A phenylalanine on a loop, right beside a tyrosine, marks one end of the binding site on this target, a colicin D immunity protein domain-containing protein from Oxalobacteraceae. The site continues along a helix that presents another phenylalanine and several acidic side chains.

The target sequence is: MNNAFEMYCELLERFLAHKLSIQEFSVAFMERFQAETEQLDEPLFLLLDELFGDVDSTTDDPELLAKNPDFYLDKKGLETKAGDILRRMRAWRAHRVTA

The starting design, an 87-residue minibinder, is: MKTNQEFYEERADLALELLEKFANGEIDAEELAKLASKNGVYRRGQGKKTPEELANFLINVVAKAIKEAGGDEEKLKELLVKFIKKQ

A model of the two together, with the target as the first chain:
């Protein structure tokens, strides 16, 4: 069943709608992804794994952001990445369903 | 089609490759940290360390894993996969 896909989409939607703080989203997302025991479809795994790296690279430390701009994201940067990931997840699912 | 476990195993192999390149002088600590993070070899939530500090942490984790494995390559990979999945 596709409960994992729907759960991740819902989590992303709540974050982007500002119903979760960045910390609440980050903890929930990383713990859920790290707890996966079932095989995820490869395209979904890769999208979520990319997001995992984006979440891990997010900081509110202005010195880290200024000195290492190619390495760190601020909150706005994470929101942009999360939106892109959600869009790509939905596009993949839509193609999979029609195929 | 690659299993999720196979992706983690590839990252464990990449961790060793990156450390070998670092030890050989092919990349510096900043490059090691950036490549490890970009490729999912090393991930630390909330961005609290410089790239150099992240590289030193990775080096220490792998050194500990090598010591614990005692020359057993399968055990080394298992230890690194566990680290990558749990970070």
């Amino acid at each position: 069943m596709n409960n994992a896909f729907e759960m991740y989409c819902e989590l992303l939607e709540r974050f982007l709608a500002h119903k979760l703080s960045i910390q609440e989203f980050s903890v929930a997302f990383m713990e859920r992804f790290q707890a996966e025991t079932e095989q995820l479809d490869e395209p979904l795994f890769l999208l979520l794994d990319e997001l995992f790296g984006d979440v891990d690279s997010t900081t509110d430390d202005p010195e880290l952001l200024a000195k290492n701009p190619d390495f760190y994201l601020d909150k706005k940067g994470l929101e942009t990445k999360a939106g892109d990931i959600l869009r790509r997840m939905r596009a993949w699912r839509a193609h999979r369903v029609t195929a | 089609m690659k299993t999720n476990q196979e992706f983690y195993e590839e990252r464990a192999d990449l961790a060793l490759e990156l450390l070998e390149k670092f030890a050989n002088g092919e990349i510096d600590a900043e490059e090691l940290a950036k490549l490890a993070s970009k490729n999912g070899v090393y991930r630390r939530g909330q961005g609290k360390k410089t790239p150099e500090e992240l590289a030193n942490f990775l080096i220490n984790v792998v050194a500990k894993a090598i010591k614990e494995a005692g020359g057993d390559e399968e055990k080394l990979k298992e230890l690194l996969v566990k680290f990558i999945k749990k970070q």

Every structure and outcome here is predicted, and none rests on a binding measurement.

At the start, the binder's first helix sets Asn4, Phe7 and Tyr8 around target Phe45. Binder Arg11 and Arg43 form salt bridges with target Asp49, and the loop after Arg43 hydrogen-bonds to the target through its backbone. Binder Pro51, in the third helix, rests against target Asn68 and Phe71. Each round edits the best design so far, called the incumbent.

What happens when F7I, G47F and T50D are made together? The prediction is about level, so the starting design stays. Binder Ile7 keeps the contact with target Phe45 but gives up Glu42 and Leu46. Replacing binder Gly47 removes backbone hydrogen bonds to target Thr58 and Thr59, and binder Asp50 finds no lasting partner. A tie like this may conceal effects that cancel.

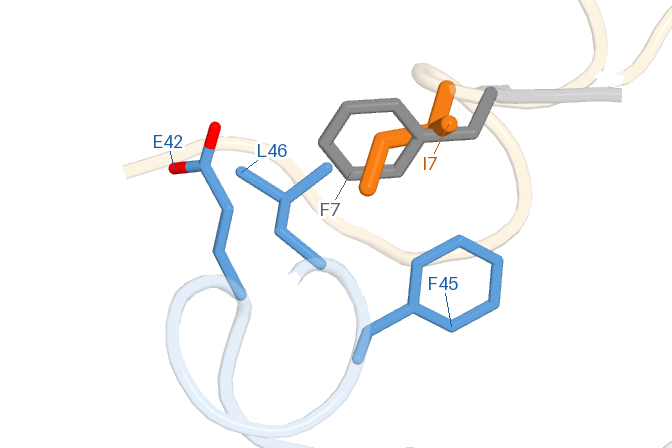
F7I beside target Glu42, Phe45 and Leu46, with the old side chain in gray, the new one in orange and target residues in blue. Here and below, any dashes link polar atoms that lie close in one sampled model; only those that persist from model to model count as bonds in the text.

How does P51L fare alone? It comes out ahead in the prediction and is carried forward. Like the proline, binder Leu51 lies against target Asn68 and Phe71, but its longer, more flexible hydrophobic side chain may fit the aromatic ring better. Elsewhere, the backbone of binder Lys2 gains a hydrogen bond to target Glu42, while binder Lys34 loses touch with target Phe71.

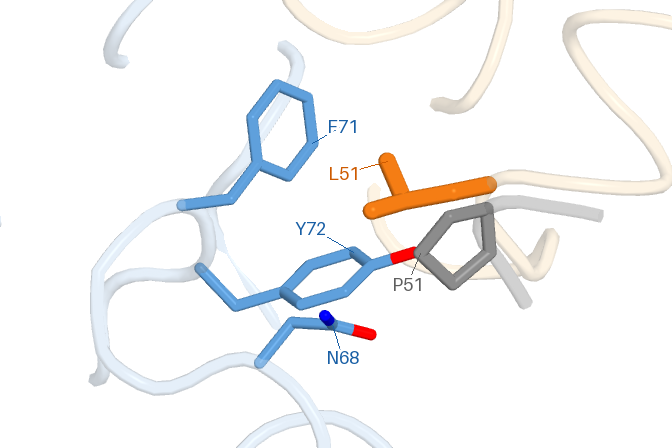
P51L with target Asn68, Phe71 and Tyr72.

What do R44K, G47E and K86R do to this incumbent? The variant comes out far behind and is dropped. Binder Lys44 engages target Asp56, but binder Glu47 loses the glycine's backbone bonds to target Asp56 and Thr59, and binder Arg86 holds nothing. The binder shifts, and its Asn4 parts from target Gln39. A glutamate may suit this acidic neighborhood poorly, though no single edit can be blamed.

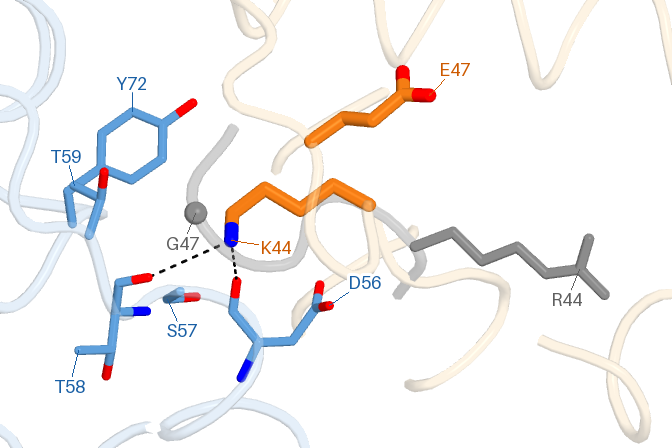
R44K and G47E near target Asp56, Ser57, Thr58 and Thr59.

And L51G? This edit falls far behind in the prediction. Where binder Leu51 met target Asn68 and Phe71, there is now no side chain, and the binder can no longer be placed reliably on the target. Glycine probably costs both hydrophobic contact and helix stability, so leucine stays.

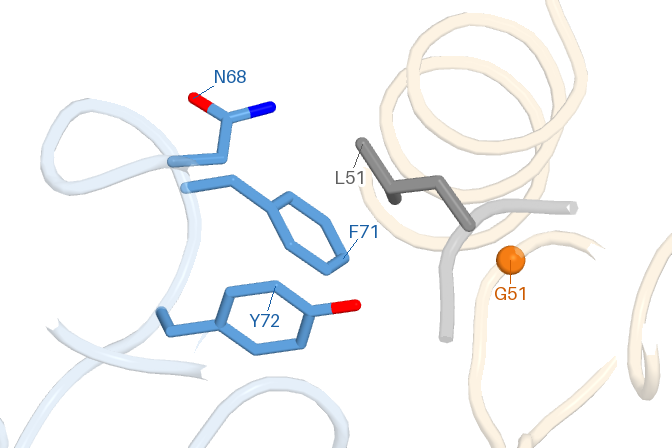
L51G beside target Asn68, Phe71 and Tyr72.

Where does the combination of R11I, K48R and K49Y land? It comes out behind the incumbent. Binder Ile11 loses the arginine's salt bridge to target Asp49 and its contact with target Phe45. The other edits change little: binder Arg48 still only grazes target Leu64, and binder Tyr49 keeps the backbone bond to target Tyr72. The missing charge pair is the likeliest cause, although it is not tested separately.

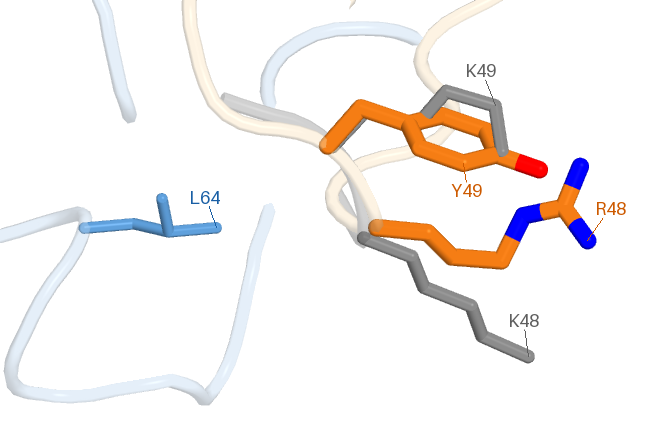
K49Y and K48R near target Leu64.

What difference does T50L make? The prediction puts it behind, and threonine is retained. Either side chain only brushes the target around Leu64 and Tyr72, so leucine adds hydrophobic surface with little to bury it. Binder Gln46 also loses its backbone hydrogen bonds to target Asp56, which suggests that the threonine helps shape the loop.

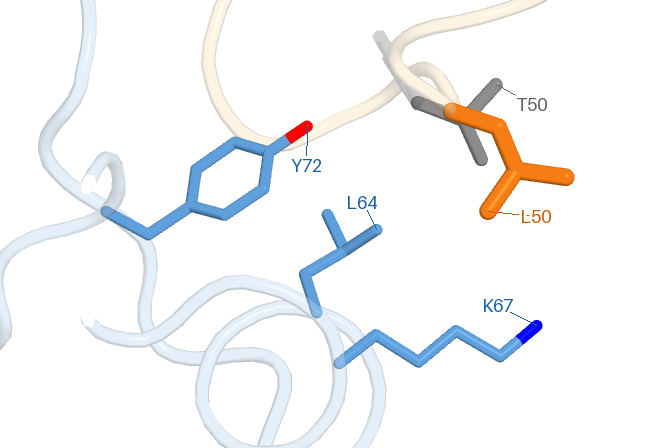
T50L with target Leu64, Lys67 and Tyr72.

How does N4Q, which lengthens an amide side chain by one carbon, compare? It comes out about even and is not adopted. Binder Asn4 hydrogen-bonds with target Gln39 and the backbone of Leu40. The glutamine reaches the backbone of target Glu38 instead and stays against Phe45, apparently a fair exchange.

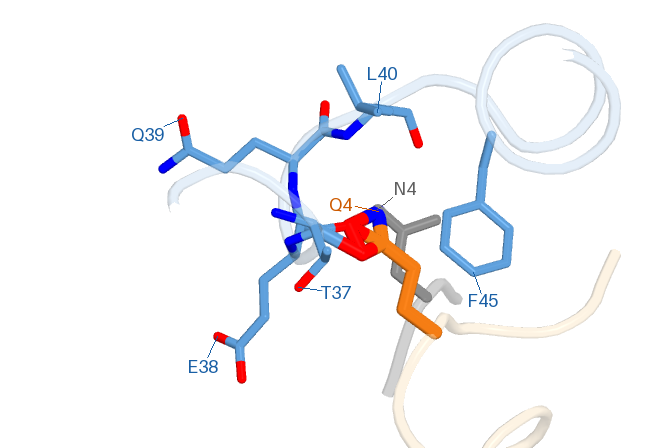
N4Q among target Glu38, Gln39, Leu40 and Phe45.

What about N4E at the same position? This version comes out behind, so asparagine remains. Binder Glu4 still touches target Phe45, but the hydrogen bonds to Gln39 and Leu40 go unreplaced. Glutamate is about the size of glutamine, yet its side chain cannot donate a hydrogen bond to a backbone carbonyl, and it brings negative charge to an acidic surface. Either difference could explain the result.

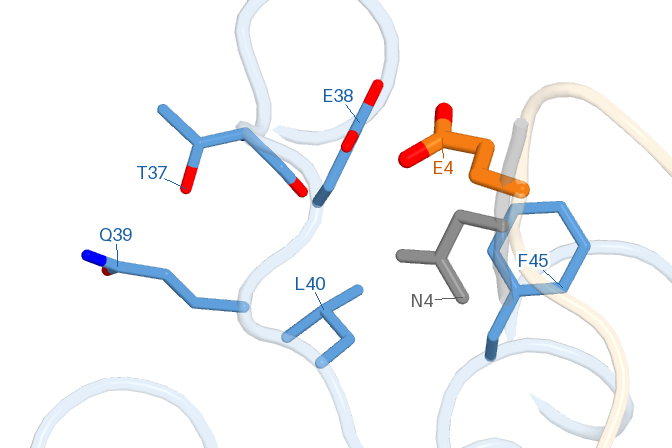
N4E among target Glu38, Gln39, Leu40 and Phe45.

Does Q87K, at the binder's C-terminus, change the standing? The two designs are roughly tied in the prediction, and the incumbent stays. A backbone hydrogen bond to target Gln34 gives way to simple contact with the same residue, suggesting some tolerance at this edge of the interface.

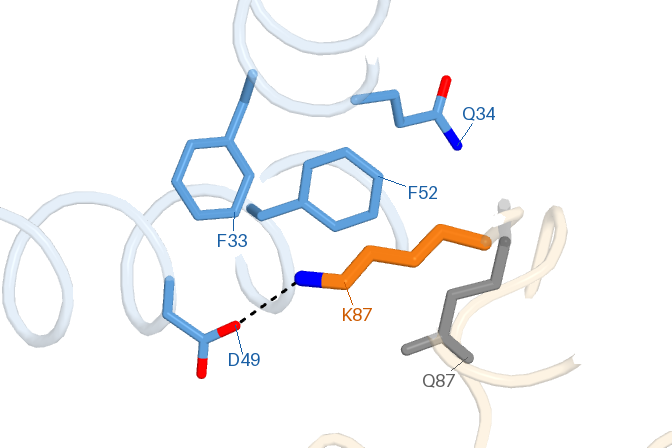
Q87K with target Phe33, Gln34, Asp49 and Phe52.

What follows from N4E, G45E and V61I together? They come out behind and are discarded. Binder Glu4 again loses the bonds to target Gln39 and Leu40. Binder Glu45 preserves the backbone bond to target Asp56, and binder position 61 has no regular target partner before or after. Since N4E trails by itself, it may be enough to account for this outcome.

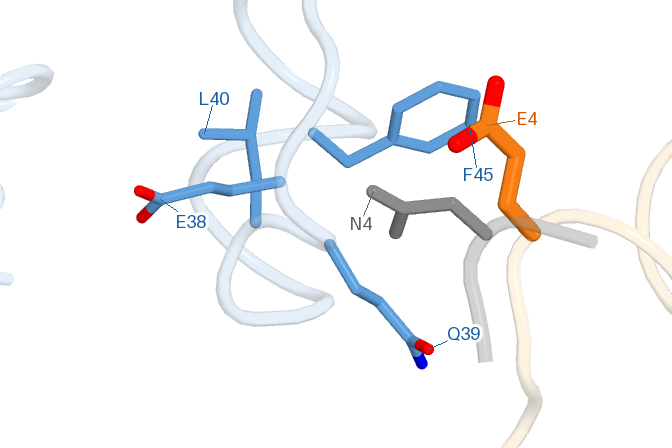
N4E beside target Glu38, Gln39, Leu40 and Phe45.

How does F7I do by itself? It comes out ahead in the prediction and joins P51L in the incumbent. Binder Phe7 touches target Glu42, Phe45 and Leu46, whereas isoleucine touches only Phe45, and binder Lys2 now settles against target Glu42. The smaller side chain may let the helix sit more comfortably, though the contacts alone do not explain the gain. In the first round, the accompanying edits or the different background may have masked it.

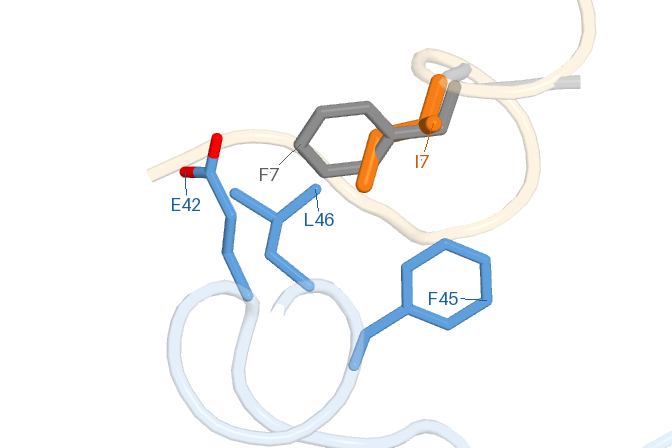
F7I with target Glu42, Phe45 and Leu46.

What is the effect of G45K, K49F and L51D? They leave the design far behind, and none is kept. The incumbent uses these positions for backbone bonds to target Asp56 and Tyr72 and for the leucine's contact with Asn68, Phe71 and Tyr72. The variant has no dependable bound arrangement to inspect. Losing the leucine is a plausible cause, given L51G, but the loop edits may contribute.

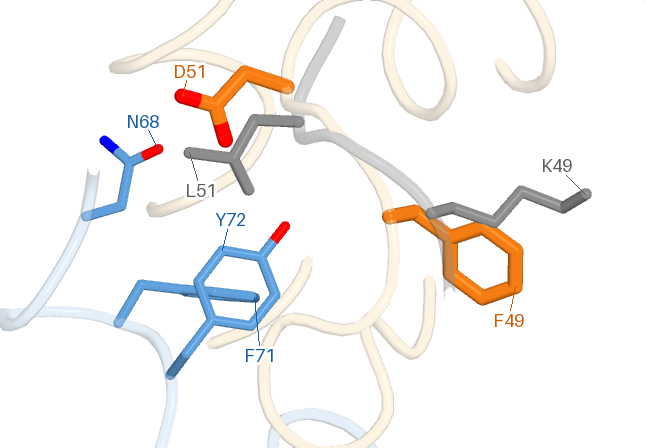
L51D and K49F, laid onto the earlier design's pose, with target Asn68, Phe71 and Tyr72.

Where do Y8K, G40A and K86R leave the design? It comes out far behind in the prediction. Binder Lys8 loses the tyrosine's contact with target Phe45, binder Ala40 skims target Asp49 as the glycine did, and binder Arg86 loses a faint contact with target Gln34. The lost aromatic pairing is a natural suspect, although alanine could strain the loop and K86R has appeared in another large setback.

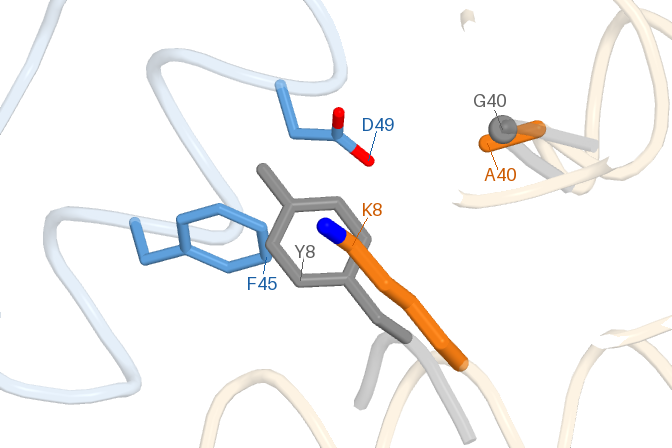
Y8K and G40A near target Phe45 and Asp49.

What if the edits are K2I, Y8V and L51Q? This variant also finishes far behind. Binder Ile2 lets go of target Glu42, and binder Val8 does not reach target Phe45. Binder Gln51 keeps the leucine's contacts and adds a hydrogen bond to target Asn68. The damage therefore seems to lie around the binder's first helix, though a cost from glutamine cannot be excluded.

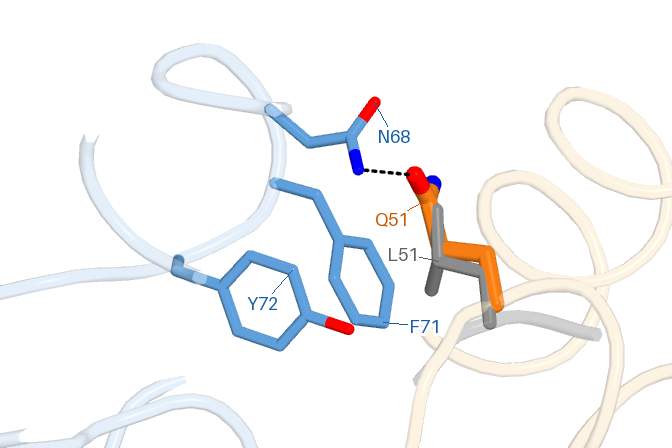
L51Q with target Asn68, Phe71 and Tyr72.

How do Y8H, R43T and R44S compare with the incumbent? They come out behind and are set aside. Binder His8 maintains contact with target Phe45, and binder position 44 remains marginal. Binder Arg43, however, stretches across target Asp49, Phe52, Gly53 and Asp56, while threonine hardly reaches Asp56. Losing that long side chain and its salt bridge probably outweighs a new contact between binder Tyr42 and target Phe52.

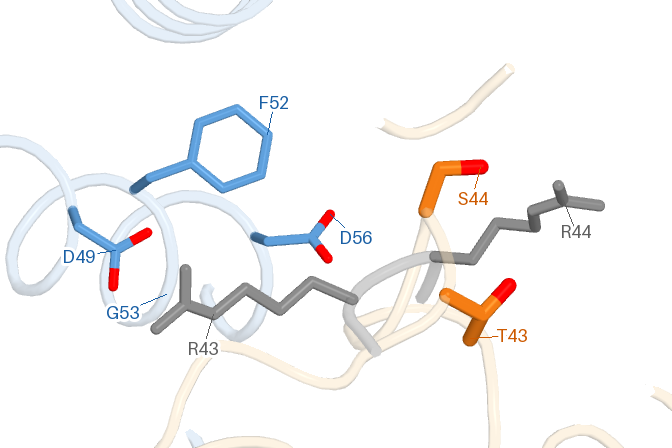
R43T and R44S beside target Asp49, Phe52, Gly53 and Asp56.

What comes of R11K, K49Y and I66K? The trio comes out ahead in the prediction, and all three edits are kept. Binder Lys11 preserves the salt bridge to target Asp49 that isoleucine lost, binder Tyr49 retains the backbone bond to target Tyr72, and binder Lys66 makes no persistent target contact. These largely unchanged contacts do not reveal why the design improves or which edit is responsible.

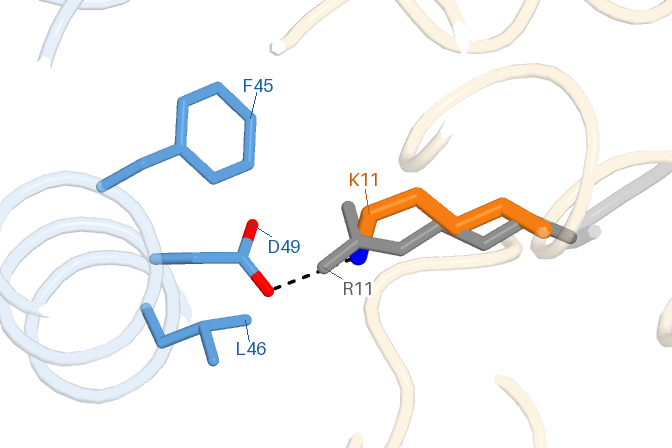
R11K with target Phe45, Leu46 and Asp49.

This design is the best overall. It carries F7I, R11K, K49Y, P51L and I66K, comes out far ahead of the start, and has a confidently predicted interface.

Its sequence is: MKTNQEIYEEKADLALELLEKFANGEIDAEELAKLASKNGVYRRGQGKYTLEELANFLINVVAKAKKEAGGDEEKLKELLVKFIKKQ

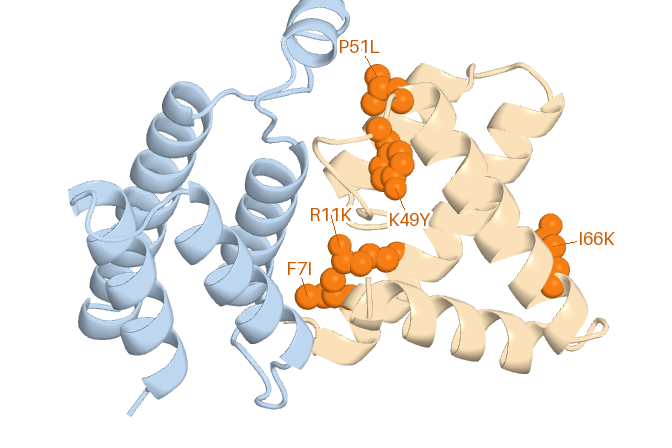
The whole final complex, with the target in pale blue, the binder in pale orange and side chains that differ from the start as orange spheres.

The predictions favor a binder that engages three patches. Around target Phe45, they prefer isoleucine to phenylalanine at binder position 7 and an amide to glutamate at position 4. They also appear to favor a ring at position 8, although that evidence comes from combined edits.

At target Asp49, the favored designs offer positive charge, with lysine or arginine at binder position 11 and a long arginine at position 43. They also keep binder Gly47 and Thr50 in the loop whose backbone bonds to target Asp56, Thr59 and Tyr72. At target Phe71, the predictions favor a hydrophobic leucine at binder position 51 over proline.

The clearest things to avoid in the binder are glycine at position 51, glutamate at 4 and leucine at 50. With less certainty, the predictions also discourage aspartate at 51, glutamate at 47, and edits that sacrifice the ring at 8 or a salt bridge to target Asp49.